Client: The target is a JDVT-CTERM system CAAX-type protease from Sphaerotilus: MSSDAWWTTVQLLVIAPVLEEILWRAGLHETLLQRSQWPAARINLAVAFTFALAHGLRTPGSLWAWLTLLPAGYIGLLYQRRRQLLPCIVAHAAMNALWLGVTPSFP

The starting nanobody, numbered sequentially along its chain, is: QVQLQESGGGLVQAGGSLRLSCAASGSLSMFARLGWYRQAPGKQRELVAVIRLDDTRYADSVKGRFTISRDNAKNTVYLQMDSLRPEDTAVYYCNALKVDLGYSEYWGQGTQVTVSS

Structure prediction before any mutation:
């Protein structure tokens, strides 16, 4: 495996999941759970929507971008149940590994 | 927001060479797949070359003549085009695919390559 492929793999499976879960779960999600009067389900939907917005709306015309709501929402439910970052990071990395594995080499 | 900008297109005589560059505004290591597509007048856009991790693949029409490469330090993807033919005349587009809980696809604006006989 080349060093470029190695660094791409580390970015997708370690760095991005760690940094993004810190930002979205420990930052935004936890703050809303502690300071908002909203029901927990609405908080989860709002947080999942911000993730989808940050990653999906930059590629207009793609319905696939909106499907990120599903995994983001699942990880948010996991966070609300456990209030721990590590399971969320692991779930995020596992999902990225799955998407990397099914990414076609040739469309 | 990631932006891709192609450069290096132009007019070249048949048999000549041209190197296209695609500069990304962010790190190339964030992309699972990087590639070049082209669209000739009156034809559908077609894949030219793709690099996914260490795997490269080429359209049959360009195998042996074109080479895709990447330079992560410069955040740039290259397409070296050798032994150019008039049939290679097209607008060439850079394409990148990001994986993060799903797929995000990014396109450049395109650069014109014209091969005269």
């Amino acid at each position: 495996m080349s060093s470029d492929a190695w660094w791409t793999t580390v970015q997708l499976l370690v760095i991005a999941p760690v940094l993004e879960e810190i930002l979205w779960r420990a930052g935004l999600h936890e703050t809303l759970l502690q300071r908002s009067q909203w029901p927990a389900a609405r908080i989860n939907l709002a947080v999942a929507f911000t993730f989808a917005l940050a990653h999906g709306l930059r590629t207009p015309g793609s319905l696939w971008a909106w499907l990120t709501l599903l995994p983001a929402g699942y990880i948010g439910l996991l966070y609300q149940r456990r209030r721990q970052l590590l399971p969320c990071i692991v779930a995020h990395a596992a999902m990225n590994a799955l998407w990397l594995g099914v990414t076609p080499s040739f469309p | 927001q990631v932006q891709l900008q192609e450069s290096g297109g132009g007019l070249v005589q048949a048999g000549g060479s041209l190197r296209l560059s695609c500069a990304a505004s962010g790190s190339l290591s964030m992309f699972a797949r990087l590639g070049w597509y082209r669209q000739a007048p009156g034809k559908q856009r077609e894949l030219v070359a793709v690099i996914r991790l260490d795997d490269t693949r080429y359209a049959d029409s360009v195998k042996g003549r074109f080479t895709i490469s990447r330079d992560n330090a410069k955040n740039t993807v290259y397409l070296q085009m050798d032994s150019l033919r008039p049939e290679d005349t097209a607008v060439y587009y850079c394409n990148a695919l990001k994986v993060d809980l799903g797929y995000s696809e990014y396109w450049g604006q395109g650069t014109q390559v014209t091969v005269s006989s």

Consultant: All structures and binding effects here are computed, not measured, and may be mistaken.

Client: Imagine the nanobody with tryptophan in place of Tyr58 and phenylalanine in place of Leu101. How would its affinity compare?

Consultant: Lower, by prediction, so the starting design remains our template. In CDR3, Leu101 fills a largely hydrophobic pocket lined by the target's Phe51, Pro71, Ile75, His92 and Met95. Phenylalanine reaches further residues but loses a backbone hydrogen bond to target Trp99. In CDR2, Trp58 makes no lasting contact. Either mutation could be responsible.

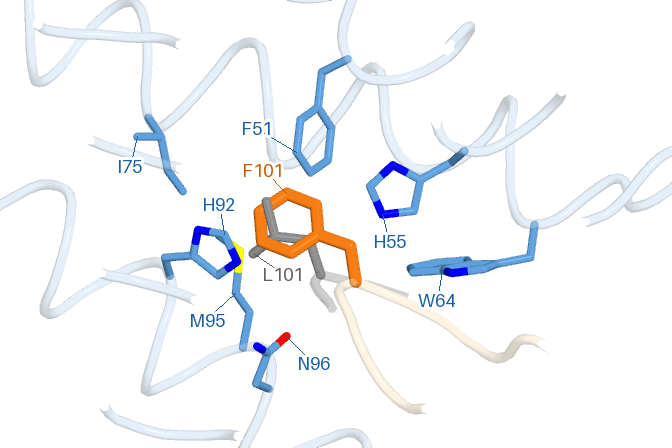
Phenylalanine in place of Leu101 near target Phe51, Ile75 and His92, with the old side chain gray, the new one orange and target residues blue. In every panel, a dashed line is a polar contact in that particular model; only those that persist from model to model count as bonds in the text.

Client: How does isoleucine in place of Leu97, with leucine in place of Gly102, stack up?

Consultant: Ahead in the predictions, and it becomes the template. Gly102 only grazes the target, whereas leucine nestles against its Trp64, Leu67, Thr68 and Trp99, plausibly covering an exposed greasy patch. Residue 97, also in CDR3, shifts from target Thr103 to Phe106.

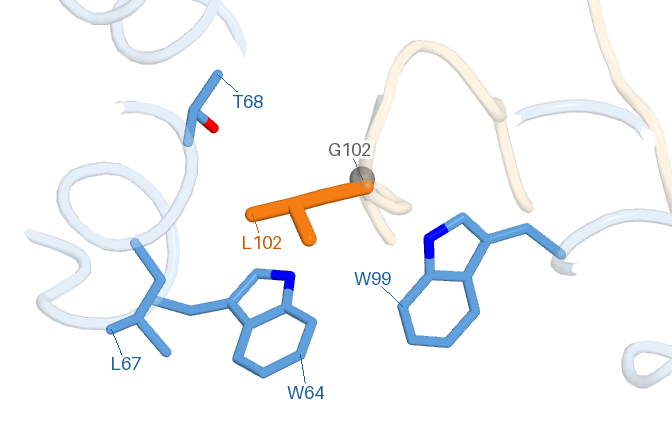
Leucine in place of Gly102, with target Trp64, Leu67, Thr68 and Trp99.

Client: Does tryptophan in place of Asp54, with isoleucine in place of Leu101, weaken or strengthen the grip?

Consultant: It greatly weakens the predicted grip. Asp54 in CDR2 normally hydrogen-bonds to target Ser2, and Leu101 fills the pocket. The variant cannot be placed reliably on the target, so its contacts offer no explanation.

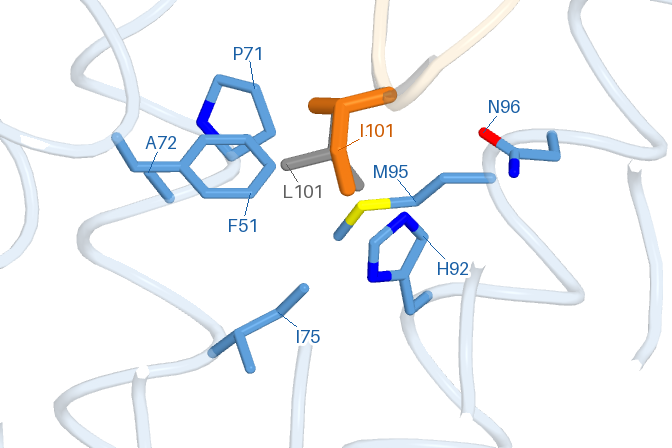
Isoleucine in place of Leu101, with target Phe51, Pro71, Ile75 and His92.

Client: Does methionine in place of Leu101 alone bind more tightly?

Consultant: No, modelled binding is weaker. Methionine keeps the same pocket partners and backbone bonds, so local contacts don't explain it. Elsewhere, the binder's Arg33 and Ile97 slip off target Phe106.

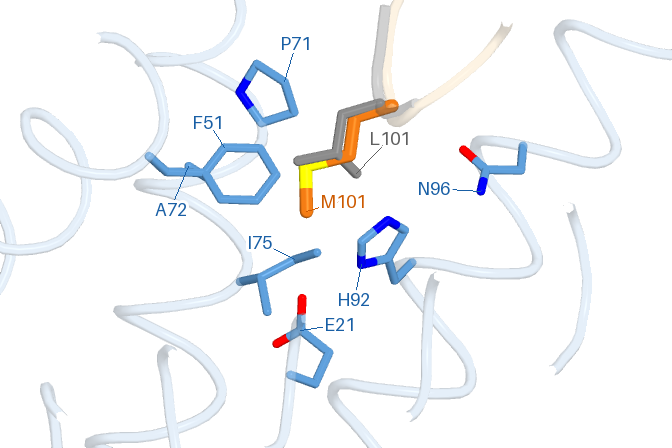
Methionine in place of Leu101, with target Phe51, Ile75 and His92.

Client: Would tyrosine in place of Leu101, with methionine in place of Leu102, help or hurt?

Consultant: Neither, by prediction, and the template stays. Tyrosine gives up target Met95 but hydrogen-bonds to the target's Glu21 and Arg25, which may offset any cost of its bulk. Met102 keeps leucine's partners and adds target Pro71.

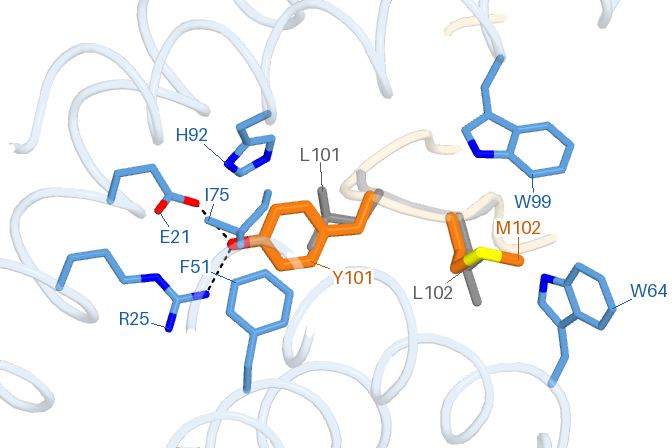
Tyrosine in place of Leu101 and methionine in place of Leu102, with target Glu21, Arg25, Trp64 and Trp99.

Client: Following isoleucine in place of Arg33 and lysine in place of Arg52, how does binding compare?

Consultant: It is predicted to be worse. Arg33 in CDR1 donates hydrogen bonds to the target backbone at Thr103 and Phe106, which isoleucine's side chain cannot do. Lys52 in CDR2 still bonds to the backbone of target Leu100, so I suspect position 33, though the two aren't separated.

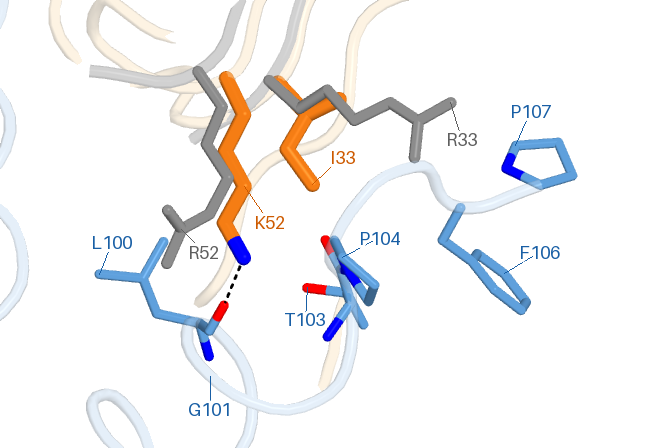
Lysine in place of Arg52 and isoleucine in place of Arg33, with target Leu100, Thr103 and Phe106.

Client: Suppose we have proline in place of Arg52 and phenylalanine in place of Ile97. What happens to affinity?

Consultant: Computed affinity falls sharply. Neither new residue holds on to the target. Proline cannot replace arginine's hydrogen bonds to target Leu100 and Thr103, and Phe97 loses isoleucine's contact with target Phe106.

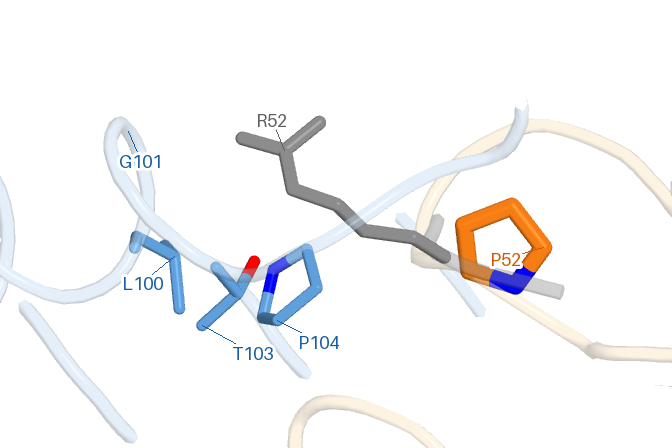
Proline in place of Arg52, with target Leu100, Thr103 and Pro104.

Client: Where does glutamine in place of Leu53, with alanine in place of Arg57, rank?

Consultant: Far behind the template in the predictions. Leu53 rests on the target's Ala5 and Thr8, and Arg57 bonds to the backbone of its Pro104. Losing these CDR2 supports could matter, but with no trustworthy arrangement for the variant, that is conjecture.

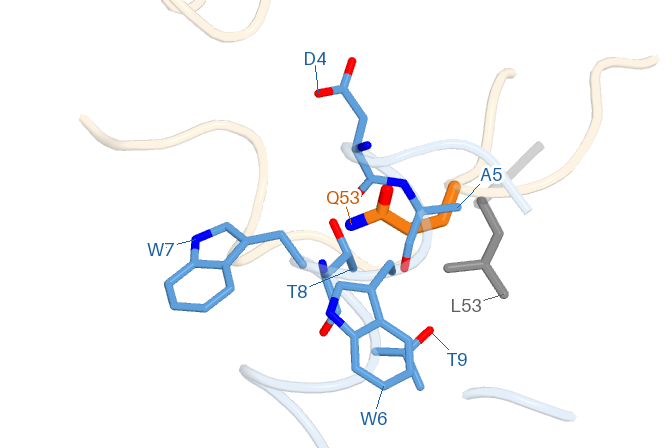
Glutamine in place of Leu53, laid onto the earlier design's pose, with target Ala5 and Thr8.

Client: Is the grip stronger or weaker with glycine in place of Arg33 and leucine in place of Ile97?

Consultant: Weaker, as modelled. Glycine forfeits arginine's bonds to the target backbone, while the restored Leu97 moves from target Phe106 back to Thr103. This again suggests Arg33 matters, without isolating it.

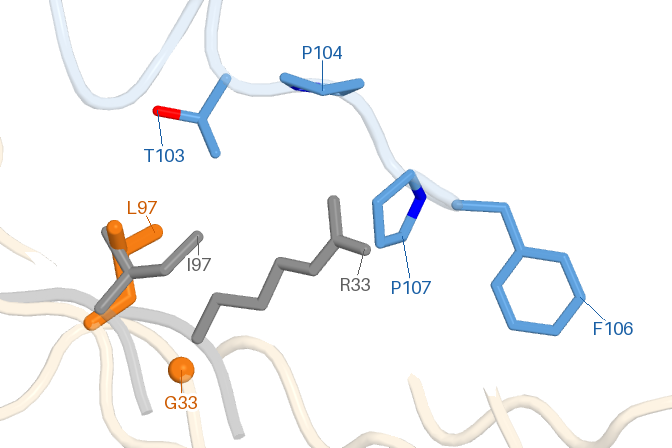
Glycine in place of Arg33 and leucine in place of Ile97, with target Thr103 and Phe106.

Client: Is binding tighter with glycine back in place of Leu102?

Consultant: No, it is expected to be weaker. Glycine leaves the patch around the target's Trp64, Leu67, Thr68 and Trp99 largely uncovered. This single reversal shows that Leu102 contributes in its own right.

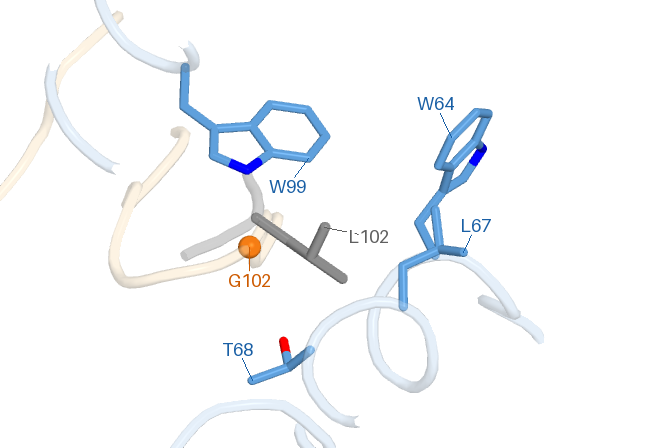
Glycine in place of Leu102, with target Trp64, Leu67, Thr68 and Trp99.

Client: Would phenylalanine in place of Leu101, with tryptophan in place of Leu102, help or hurt?

Consultant: It hurts badly in the predictions. Phe101 again lacks the backbone bond to target Trp99, Trp102 trades target Thr68 for Pro71, and the binder's Tyr103 loses its backbone bond to target Trp64. Two large neighboring rings may crowd the loop.

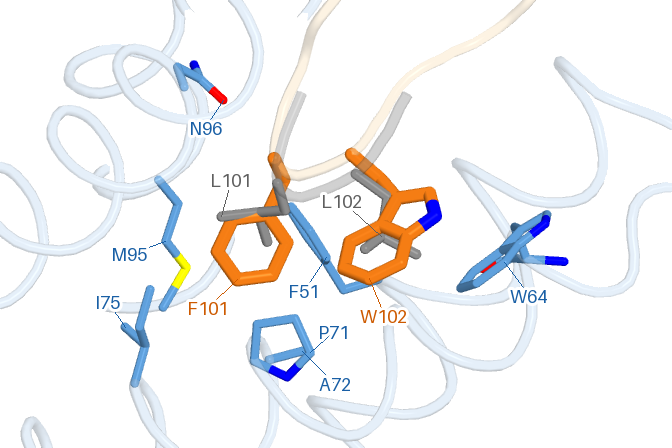
Phenylalanine in place of Leu101 and tryptophan in place of Leu102, with target Phe51, Trp64 and Pro71.

Client: After histidine in place of Arg52 and asparagine in place of Ser104, how does the binder compare?

Consultant: It is predicted to bind better, and becomes the template. The compact His52 keeps the bond to target Leu100's backbone and the packing on Leu100 and Pro104, but lets go of Thr103. Asn104 in CDR3, like serine, merely brushes the target. These contacts don't account for the gain.

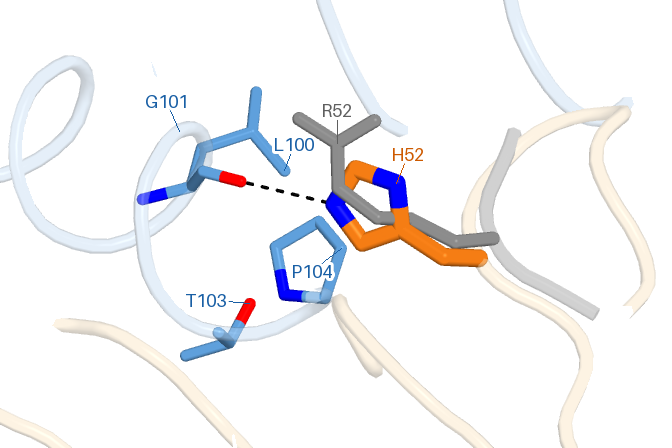
Histidine in place of Arg52, with target Leu100, Thr103 and Pro104.

Client: Picture the template with only valine in place of Asp54. How would affinity compare?

Consultant: Predicted affinity is lower. Valine touches the target's Ser2 and Ala5 but loses both hydrogen bonds to Ser2. This end of the target seems to prefer a hydrogen-bond acceptor to extra nonpolar contact.

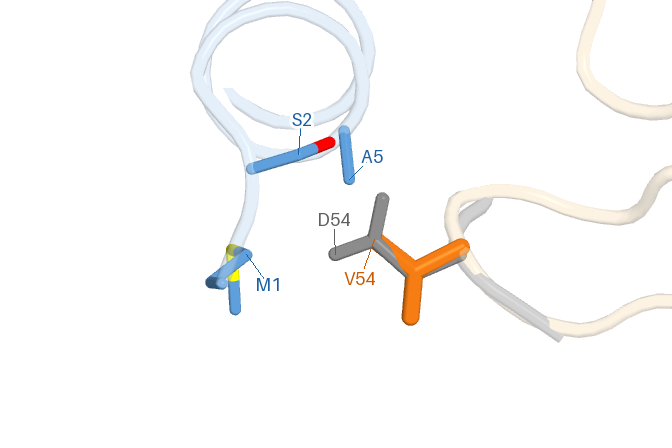
Valine in place of Asp54, with target Met1, Ser2 and Ala5.

Client: How does lysine in place of Arg33, with glutamate in place of Asp100, stack up?

Consultant: Far behind, as computed, although both charges are preserved. Lysine loses arginine's bonds to the target backbone. In CDR3, Glu100 escapes the like charge of target Glu20 and forms a salt bridge with Arg58, but drops aspartate's bond to target His92. Reach and geometry probably matter beyond charge.

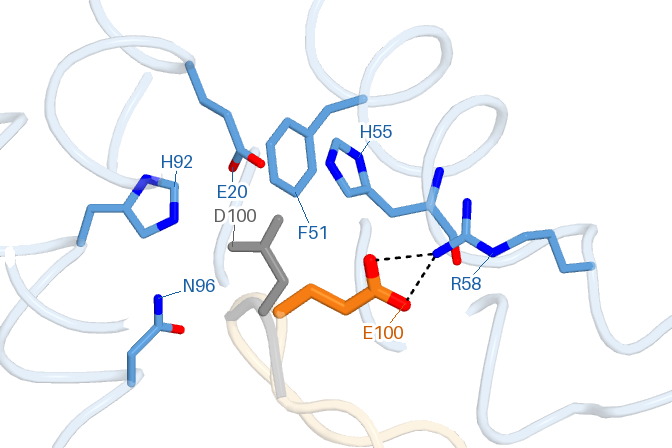
Glutamate in place of Asp100, with target Glu20, His55, Arg58 and His92.

Client: Does proline in place of Ala32 weaken or strengthen the grip?

Consultant: It strengthens the modelled grip, so this is the new template. Alanine hardly reaches the target, while proline presses against its Leu12 and Leu100. The binder's Met30 also gains target Leu12 and Ala16, perhaps because the rigid ring steadies CDR1.

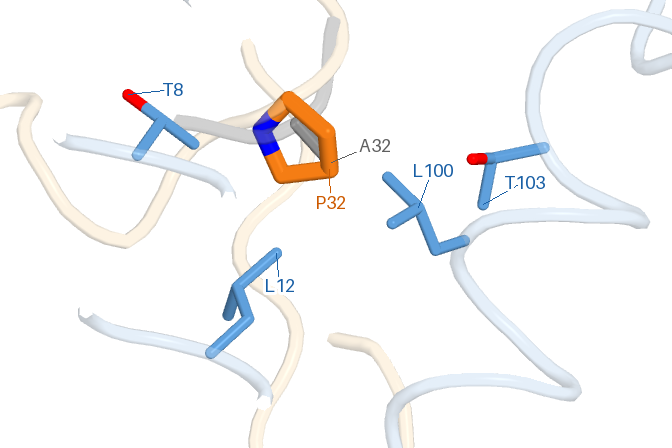
Proline in place of Ala32, with target Thr8, Leu12, Leu100 and Thr103.

Client: Does isoleucine in place of Arg33, with histidine in place of Lys98, bind more tightly?

Consultant: No, predicted binding is weaker. In this template Arg33 bonds to the target backbone at Thr103, Pro104, Phe106 and Pro107, whereas isoleucine only leans on Pro104. Residue 98 in CDR3 makes glancing contact either way, so the lost bonds are the likelier cause.

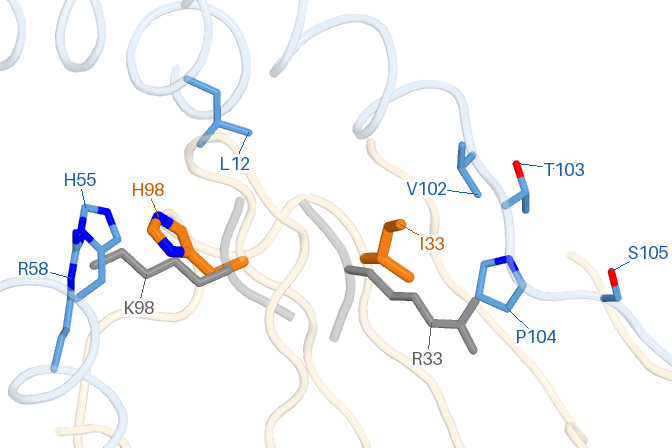
Isoleucine in place of Arg33 and histidine in place of Lys98, with target Leu12, Arg58, Thr103 and Pro104.

Client: Would glutamate in place of Asp54, with tryptophan in place of Tyr103, help or hurt?

Consultant: Neither, in the predictions, so the template is unchanged. Glutamate retains the bond to target Ser2's backbone. Trp103 in CDR3 meets the target's Trp64, Trp99 and Phe106 just as tyrosine does, suggesting either ring serves.

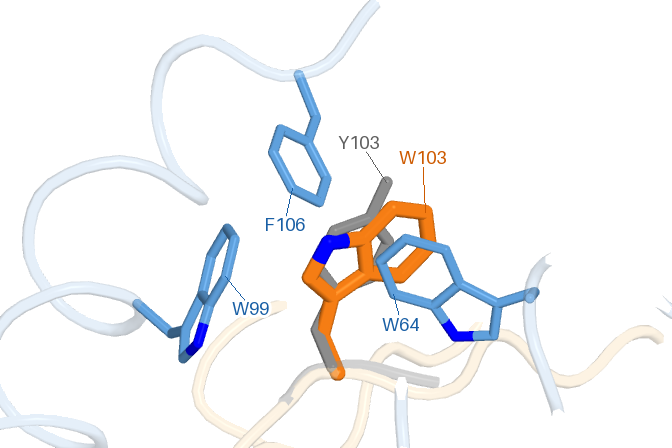
Tryptophan in place of Tyr103, with target Trp64, Trp99 and Phe106.

Client: Following isoleucine in place of Leu28 and methionine in place of Pro32, how does binding compare?

Consultant: It is computed to be worse. Met32 trades target Leu12 for Thr103, and the binder's Met30 loses the contacts it gained with proline, consistent with a less settled CDR1. Ile28 gives up only a faint touch on target Thr8.

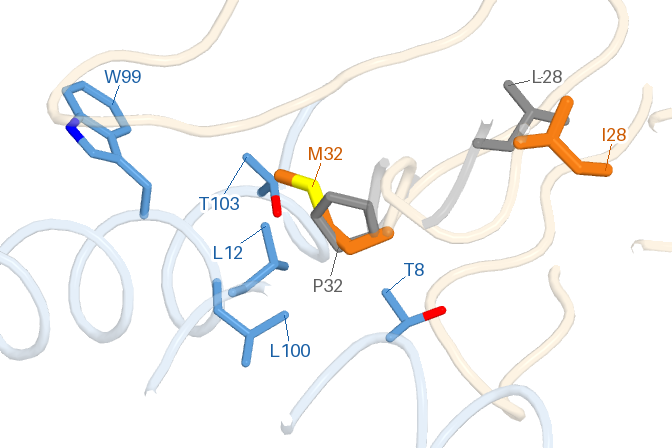
Methionine in place of Pro32 and isoleucine in place of Leu28, with target Thr8, Leu12, Leu100 and Thr103.

Client: Which design is best overall?

Consultant: The template carrying Pro32, His52, Ile97, Leu102 and Asn104. It is predicted to bind far better than the starting nanobody, with a confidently modelled interface.

Its sequence is: QVQLQESGGGLVQAGGSLRLSCAASGSLSMFPRLGWYRQAPGKQRELVAVIHLDDTRYADSVKGRFTISRDNAKNTVYLQMDSLRPEDTAVYYCNAIKVDLLYNEYWGQGTQVTVSS

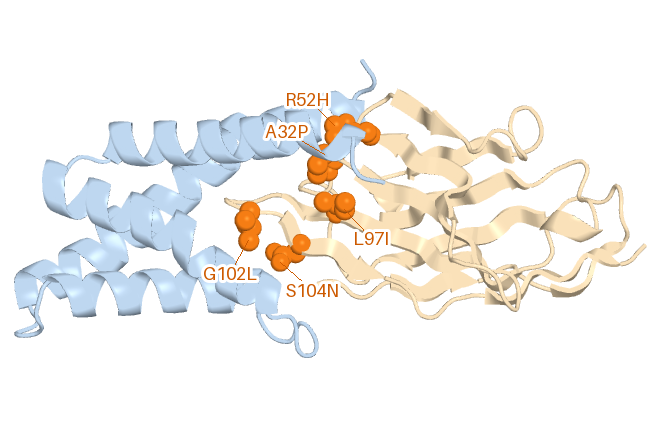
The final complex, with the target pale blue, the binder pale orange and side chains that differ from the start as orange spheres.

Client: What does this target want from a binder?

Consultant: The predictions favor a hydrophobic CDR3 with leucine at 101, in the pocket by target Phe51 and Ile75, leucine at 102, against target Trp64 and Trp99, and an aromatic ring at 103. Proline at 32 suits the target's Leu12 and Leu100.

Around that core they favor well-placed hydrogen bonds: Arg33 to the target's C-terminal backbone, His52 to its Leu100, Asp100 to its His92, and an acidic residue at 54 to its Ser2. Leu53 and Arg57 also look worth keeping. Much of this rests on paired mutations and is less certain.

They argue against glycine at 102, methionine at 101, valine at 54, large rings at both 101 and 102, and replacing Arg33, even with lysine.